# Designing a Nanobody Against the Acyl Carrier Protein NodF, One Candidate at a Time

## The starting design and how it sits

The target is NodF from *Hoeflea marina*, an acyl carrier protein; such proteins carry acyl chains between enzymes. The chain used here may be one domain of the full protein.

Target sequence: MRNQEIFETTRRIIAERAELDPASITHDTALADLDIHSLDLTEIIFDIEESFNIEVELDTVAAWEKLKTVDNIVALVAVLTGKDA

The binder is a nanobody of 120 residues, numbered sequentially along the chain shown.

Starting design: QVQLQESGGGLVQPGGSLRLSCAASGSSDIILRMGWYRQTPGNQRELVATIRSSGRINYADSLKGRFTISRENAENTVYLQMNSLKPEDTAIYYCKYWFLTPLGDLEVYWGQGTQVTVSS

Here is the predicted structure of the unmutated complex.
Amino acid sequence: MRNQEIFETTRRIIAERAELDPASITHDTALADLDIHSLDLTEIIFDIEESFNIEVELDTVAAWEKLKTVDNIVALVAVLTGKDA
Amino acid sequence: QVQLQESGGGLVQPGGSLRLSCAASGSSDIILRMGWYRQTPGNQRELVATIRSSGRINYADSLKGRFTISRENAENTVYLQMNSLKPEDTAIYYCKYWFLTPLGDLEVYWGQGTQVTVSS
Repeated sequence: MRNQEIFETTRRIIAERAELDPASITHDTALADLDIHSLDLTEIIFDIEESFNIEVELDTVAAWEKLKTVDNIVALVAVLTGKDA
Repeated sequence: QVQLQESGGGLVQPGGSLRLSCAASGSSDIILRMGWYRQTPGNQRELVATIRSSGRINYADSLKGRFTISRENAENTVYLQMNSLKPEDTAIYYCKYWFLTPLGDLEVYWGQGTQVTVSS
């Protein structure tokens, strides 16, 4: 339940910023394939933080290397929201 | 080198108001977001409010309606108007800035903090 809700919210946020149909976005979609500029990716992460009331630490190379697909984002959010429970 | 300077804190009675400010200097990088956090002894810093360069604002749920974040573009300054202050609002308030470097990296800076004390 939680991972499906996280995925649906994440796909909607990404689709809005990338101006895509949400249905075209899957768990395995690579963020690099969405032609998203770095500014838009940062705004997507800010949107996700606000949607889930979490704080994502993006100021390291390791953090960015972990966020290559939509499912990577979903997994990160699941961890961060579970930690706050 | 980025420097953030908070000001406007102090002692105030319950029900009173304070306006905090935080000015950024030392960088021509793009500011993506500015914000305020607060911290009591022995606890983690908690979100108060953020404002993006686009103007999008986010507040911690417990504080909406009493606190207003705003910014002044010409001065790279963010403000926090705090109304109807309660003793529970006593904390050190920190500003935080998110910058985008020319290489596309996100860099985050914290201010030194300003004390707000709400006491009769």

Every pose described below is a computed model, and every verdict comes from scoring the interfaces of such models; nothing was measured in a laboratory.

In the starting model, the nanobody lies against a target surface with two characters. One part is acidic, with E43, D47, E49, E50 and E55. The other is largely hydrophobic, with L39, F46, L58, V61 and W64, and T42 among them. In CDR1, binder L32 rests on target L39, T42 and F46, while binder R33 touches F46 and forms a salt bridge with E49. In CDR2, binder R52 pairs with E43, D47 and E50, reaches the backbone of F46 through a hydrogen bond, and lies against the F46 side chain. Binder R56 pairs with D47 and E50. Both arginines also sit near target R17, a like charge. Binder N58 lies against E50.

From the framework, binder Y37 hydrogen-bonds to E55. In CDR3, binder K96 forms a salt bridge with E55, W98 meets F46, L106 covers L58, and V108 touches D59.

Each candidate below was built from the running best and compared with it.

## 1. Candidate R33->F

This candidate replaced the CDR1 arginine at position 33 with phenylalanine. The predicted effect was strongly negative, and the starting design remained the running best. Binder R33 had combined contact with target F46 and a salt bridge to E49. With F33, the model no longer placed the complex with confidence, so there are no new contacts to read. A likely reason is that phenylalanine is hydrophobic but has no positive charge to offer E49.

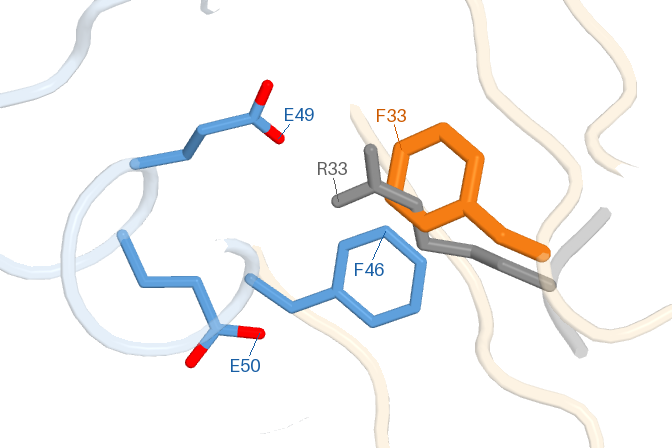
Close-up of R33->F with target residues F46, E49 and E50; the old side chain is gray, the new one orange and the target's residues blue. Here and below, any dashes link polar atoms that lie close in one sampled model; the text goes by what most predictions agree on, which may be fewer bonds.

## 2. Candidate L100->W, G104->R, D105->I

Three CDR3 substitutions came together here: L100->W, G104->R and D105->I. The modelled interface improved, and this candidate became the running best. Binder L100 had only grazed target L39, whereas W100 settled against S38 and L39. Binder D105 had no lasting target contact, whereas I105 lay against V61 and W64. R104 made only light contact with S38 and W64. Nearby, the unchanged L106 now also reached T42 and F46. The gain probably reflects more hydrophobic surface facing a hydrophobic part of the target, but the three changes cannot be credited separately.

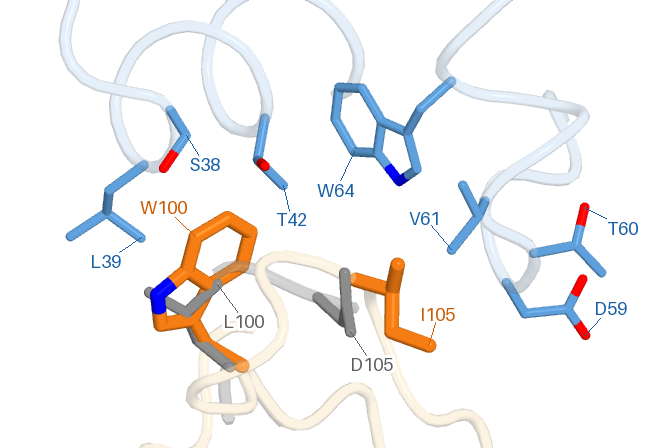
Close-up of L100->W and D105->I with target residues S38, L39, T42, D59, T60, V61 and W64.

## 3. Candidate L32->Y

In CDR1, the leucine at position 32 was exchanged for tyrosine. The substitution is computed to be highly unfavorable, so the running best did not change. Binder L32 had rested on target L39, T42 and F46. Y32 kept all three contacts, added E43, and formed hydrogen bonds to E43 and to the backbone of L39. On contacts alone this looks like a gain, so the contacts do not explain the verdict. It is a useful caution: a longer list of interactions need not mean a better predicted interface.

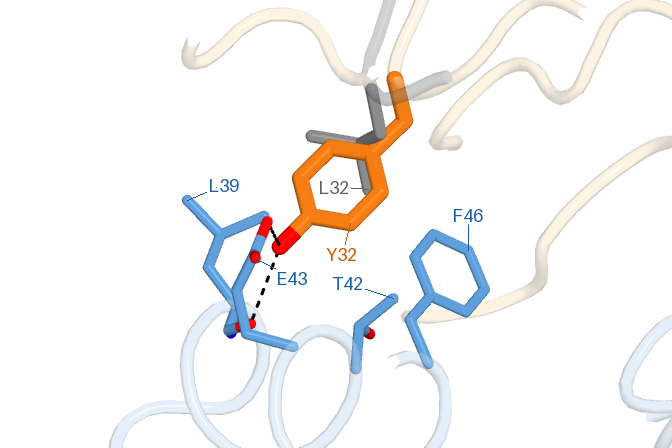
Close-up of L32->Y with target residues L39, T42, E43 and F46.

## 4. Candidate R52->K, K96->Y, L106->R

This candidate combined R52->K in CDR2 with K96->Y and L106->R in CDR3. It ranked far worse than the running best, which was kept. Before the change, binder R52 paired with target E43, D47 and E50, K96 paired with E55, and L106 lay against T42, F46 and L58. Afterwards the model gave no dependable placement for any of the three new residues. One plausible contributor is the charged arginine at 106, where leucine had met mostly hydrophobic neighbors, but the candidate cannot say which substitution did the damage.

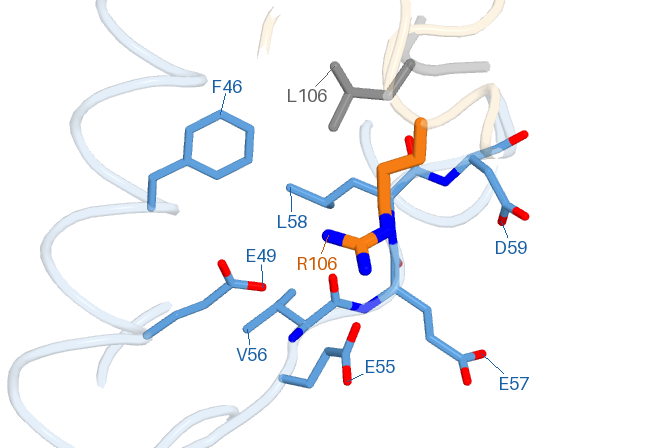
Close-up of L106->R, laid onto the earlier design's pose, with target residues F46, E49, E55, V56, E57, L58 and D59.

## 5. Candidate N58->K

Here the CDR2 asparagine at position 58 became lysine. The substitution is predicted to be helpful, and the candidate was carried forward as the running best. Binder N58 had lain against target E50, and K58 did the same. No salt bridge was modelled, but placing a positive charge beside an acidic residue is a reasonable explanation for the gain. Elsewhere, W100 also came to touch T42, and L106 came to touch W64.

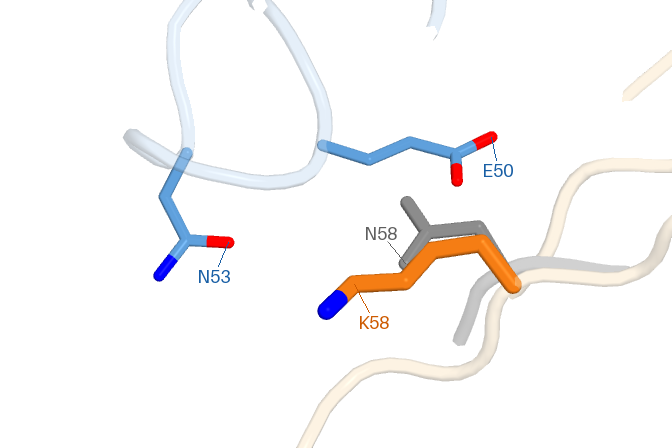
Close-up of N58->K with target residues E50 and N53.

## 6. Candidate R52->Y

The CDR2 arginine at position 52 was replaced by tyrosine. The modelled interface deteriorated badly, leaving the running best in place. Binder R52 had faced three acidic target residues, E43, D47 and E50, while also touching F46. Once Y52 took its place, the complex could not be positioned reliably. Tyrosine is large and can form hydrogen bonds, but it lacks arginine's positive charge, which probably matters beside so many acids.

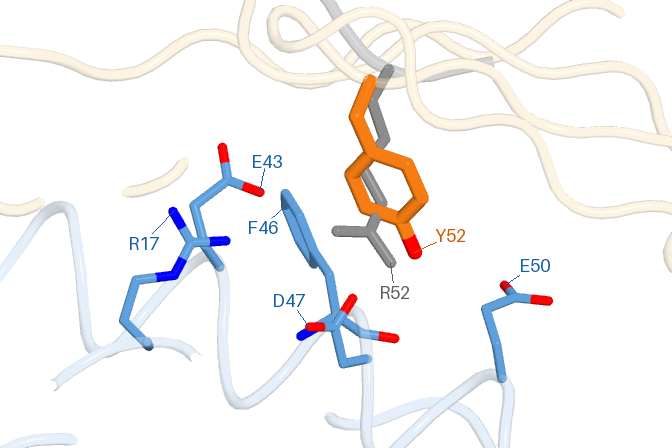
Close-up of R52->Y with target residues R17, E43, F46, D47 and E50.

## 7. Candidate L32->R, K96->R, L106->N

Three substitutions were tried together: L32->R in CDR1, and K96->R and L106->N in CDR3. They are predicted to be very harmful as a set, and the running best stood. Binder R32 gained a salt bridge with target E43 but lost contact with T42. R96 preserved the salt bridge that K96 had made with E55. L106 had covered F46, L58 and W64 and shared a backbone hydrogen bond with L58; N106 kept only loose contacts. The polar asparagine may suit this hydrophobic spot poorly, though the share of each change remains unknown.

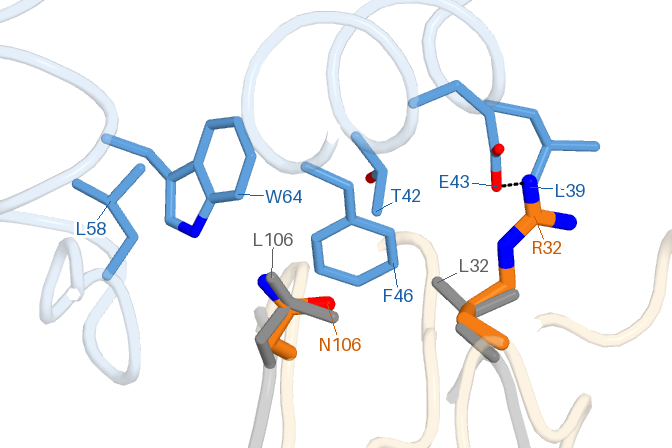
Close-up of L106->N and L32->R with target residues L39, T42, E43, F46, L58 and W64.

## 8. Candidate T50->V

Position 50 in CDR2 changed from threonine to valine. This ranked far worse, and the running best was retained. Binder T50 had only brushed target E50, and V50 made no lasting contact at all. Larger differences appeared at a distance: W100 lost T42 and W64, and I105 lost D59, even as R52 gained a hydrogen bond to the backbone of E43. So slight a direct contact does not account for so large a predicted drop, and the cause stays open.

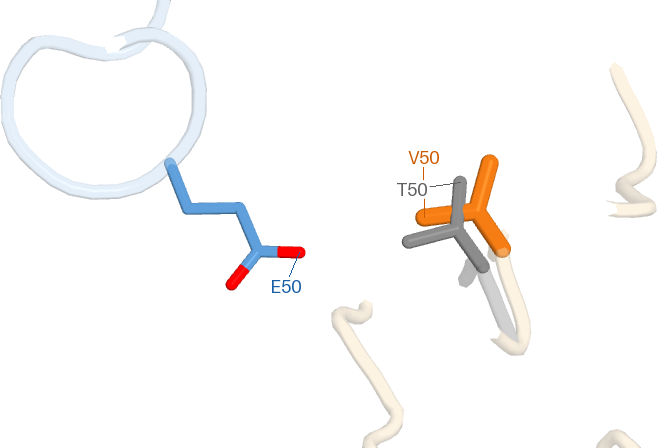
Close-up of T50->V with target residue E50.

## 9. Candidate L103->F

In CDR3, the leucine at position 103 gave way to phenylalanine. The predicted effect was negative, so the running best was unchanged. Binder L103 had made only marginal contact with target V61, and F103 did no better. The larger aromatic ring therefore bought no visible new contact, and nothing in the modelled contacts explains the decline.

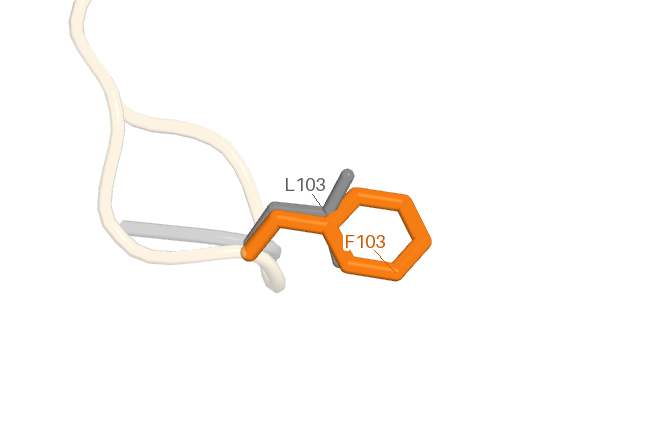
Close-up of L103->F, with no target residue close enough to be drawn.

## 10. Candidate L32->I

This candidate returned to CDR1 and swapped leucine 32 for isoleucine. It is computed to be unfavorable, and the running best was kept. Binder I32 still lay against target T42 and F46 but no longer against L39. In CDR3, W100 lost W64, I105 lost D59, and R104 lost its hydrogen bond to S38, while V108 gained D59. The two side chains are equally hydrophobic in character, so the difference may lie in shape, with the branched isoleucine fitting less well.

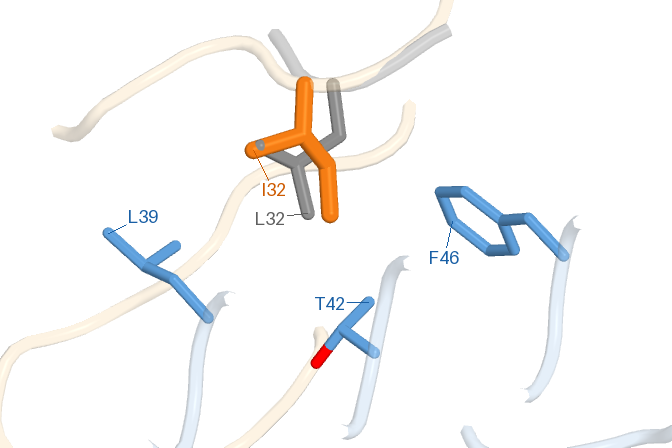
Close-up of L32->I with target residues L39, T42 and F46.

## 11. Candidate R52->N

Arginine 52 in CDR2 was exchanged for asparagine. The substitution is predicted to be severely harmful, and the running best carried on. Binder R52's salt bridges with target E43, D47 and E50 and its contact with F46 had no readable replacement, because the model lost confidence in the placement. Asparagine is polar but uncharged, which fits the inference drawn from R52->Y: polarity alone does not seem to replace positive charge here.

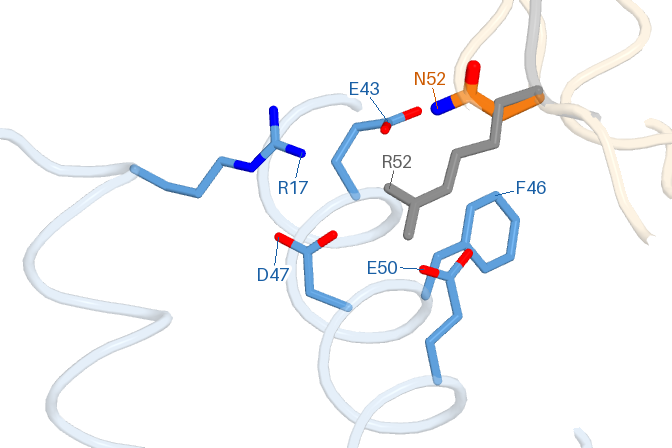
Close-up of R52->N, laid onto the earlier design's pose, with target residues R17, E43, F46, D47 and E50.

## 12. Candidate R33->I, R104->Y, L106->F

R33->I in CDR1 was combined with R104->Y and L106->F in CDR3. The modelled interface deteriorated sharply, and the running best remained. Binder R33 had paired with target E49 and touched F46, R104 had hydrogen-bonded to S38, and L106 had covered F46, L58 and W64. None of the replacements could be placed with confidence. Loss of the charge opposite E49 is a likely contributor, in line with R33->F, but the other two changes cannot be cleared or blamed.

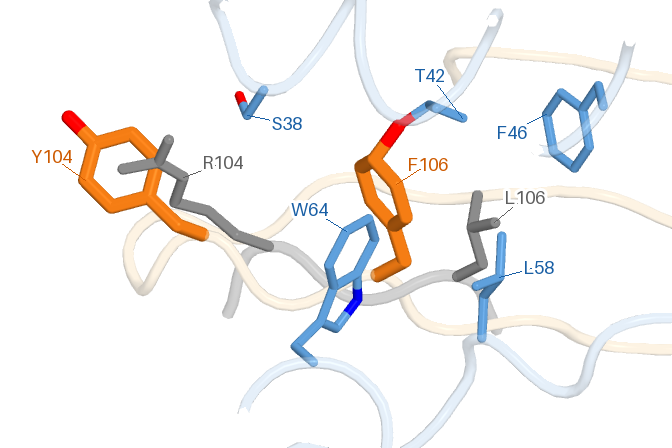
Close-up of L106->F and R104->Y with target residues S38, T42, F46, L58 and W64.

## 13. Candidate I105->T

The CDR3 isoleucine at position 105 became threonine. This ranked worse than the running best, which was retained. Binder I105 had lain against target D59, T60, V61 and W64, whereas T105 held no lasting contact. W100 also lost W64, L32 lost T42, and R104 lost its hydrogen bond to S38. Threonine is smaller and more polar than isoleucine, so it probably offers too little hydrophobic surface to V61 and W64.

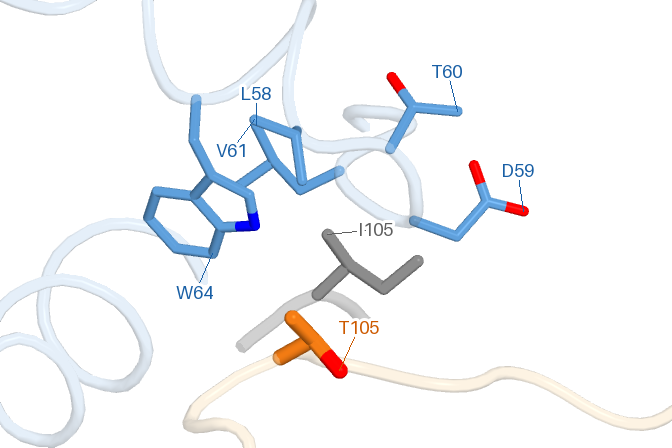
Close-up of I105->T with target residues L58, D59, T60, V61 and W64.

## 14. Candidate R33->G

Position 33 in CDR1 was changed from arginine to glycine. The predicted effect was strongly negative, leaving the running best as it was. Binder R33's salt bridge with target E49 and its contact with F46 disappeared from view, as the model found no trustworthy placement. Glycine has no side chain with which to supply either one.

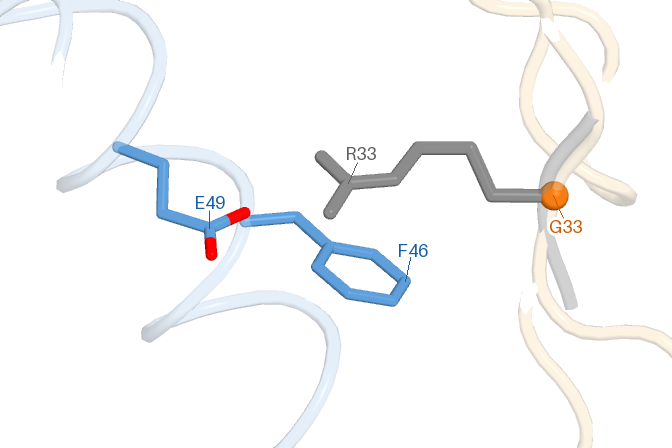
Close-up of R33->G, laid onto the earlier design's pose, with target residues F46 and E49.

## 15. Candidate W98->S

In CDR3, the tryptophan at position 98 was replaced by serine. The substitution is computed to be highly unfavorable, so the running best held. In the running best, binder W98 touched target F46 only lightly, and S98 did likewise. W100, however, lost T42 and W64. Swapping a large aromatic side chain for a small polar one may have disturbed the loop, but the direct contact with F46 does not show why the predicted loss is so large.

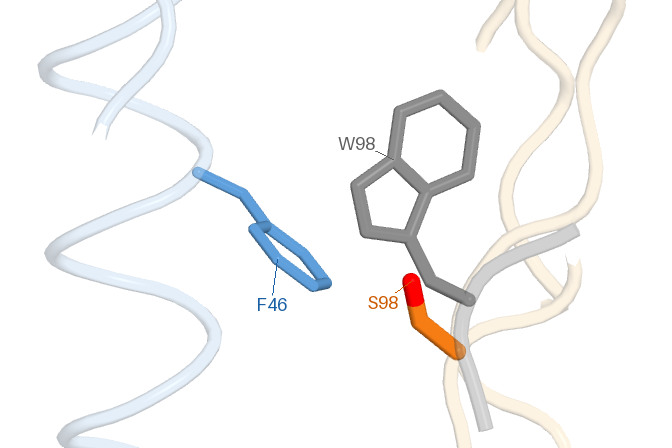
Close-up of W98->S with target residue F46.

## 16. Candidate L106->V

Leucine 106 in CDR3 was shortened to valine. The modelled interface deteriorated, and the running best was not replaced. Binder V106 stayed against target L58 and W64 but gave up F46 and the backbone hydrogen bond with L58. W100 lost T42 and W64, and L32 lost L39. Valine is hydrophobic but smaller, so it probably fills this spot less completely.

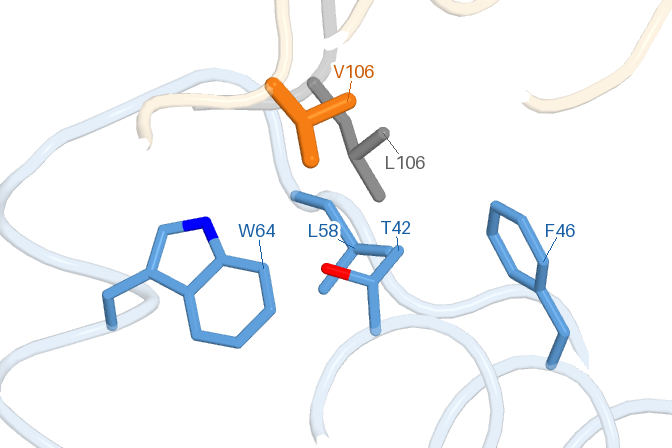
Close-up of L106->V with target residues T42, F46, L58 and W64.

## 17. Candidate L106->I

At the same CDR3 position, leucine 106 was exchanged for isoleucine. It ranked better, and this candidate became the running best. Binder I106 kept target F46, L58 and W64, kept the backbone hydrogen bond with L58, and added T42. In exchange, L32 lost L39 and R104 lost its hydrogen bond to S38. Isoleucine has the same size and hydrophobic character as leucine but a different shape, which may suit this spot better.

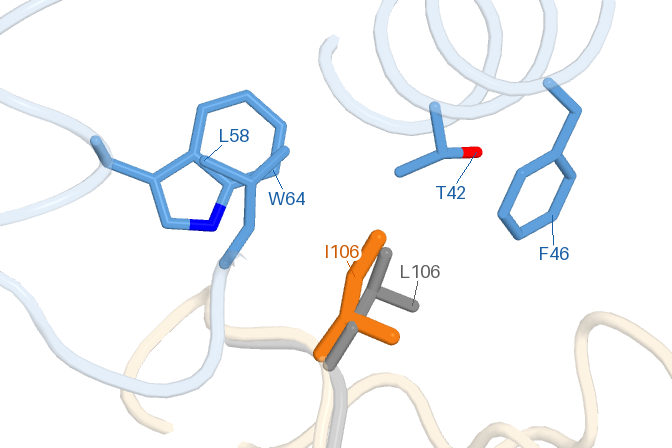
Close-up of L106->I with target residues T42, F46, L58 and W64.

## The overall best design

The best design overall is the L106->I candidate, which carries L100->W, G104->R, D105->I, N58->K and L106->I relative to the start. It is predicted to be far better than the starting design, with a confidently modelled interface.

Final design: QVQLQESGGGLVQPGGSLRLSCAASGSSDIILRMGWYRQTPGNQRELVATIRSSGRIKYADSLKGRFTISRENAENTVYLQMNSLKPEDTAIYYCKYWFWTPLRIIEVYWGQGTQVTVSS

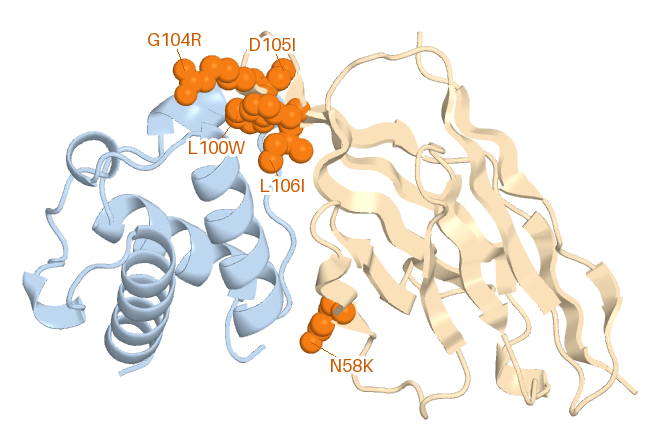
The whole final complex, with the target in pale blue, the binder in pale orange, and the side chains that differ from the start as orange spheres.

## What this target wants from a binder

The predictions favor a binder that matches both characters of the surface. Facing the acids, positive charge appears to be needed. Binder R33 opposite target E49 and R52 opposite E43, D47 and E50 look least replaceable: every substitution tried at either was predicted to be very harmful, although R33->I and R52->K were tested only alongside other changes. Lysine at 58, beside E50, was favored over asparagine. K96 pairs with E55, but it was never varied alone, so its importance remains untested.

Facing L39, T42, F46, L58, V61 and W64, the predictions favor hydrophobic side chains of the right size and shape. Position 106 preferred isoleucine to leucine, and leucine to valine; arginine, asparagine and phenylalanine appeared there only in failing combinations. Isoleucine was favored over threonine at 105. Tryptophan at 100 arrived in a helpful set, so its own share is unknown, as is that of R104. Leucine was favored at 32 over tyrosine and isoleucine, and tryptophan at 98 over serine.

The main things to avoid are removing positive charge opposite the acids and trimming the hydrophobic side chains of CDR3. Added bulk or extra hydrogen bonds are no safe substitute, as L103->F and L32->Y suggest. Positions with little direct contact also deserve care, since T50->V was predicted to be very harmful for reasons the contacts do not reveal.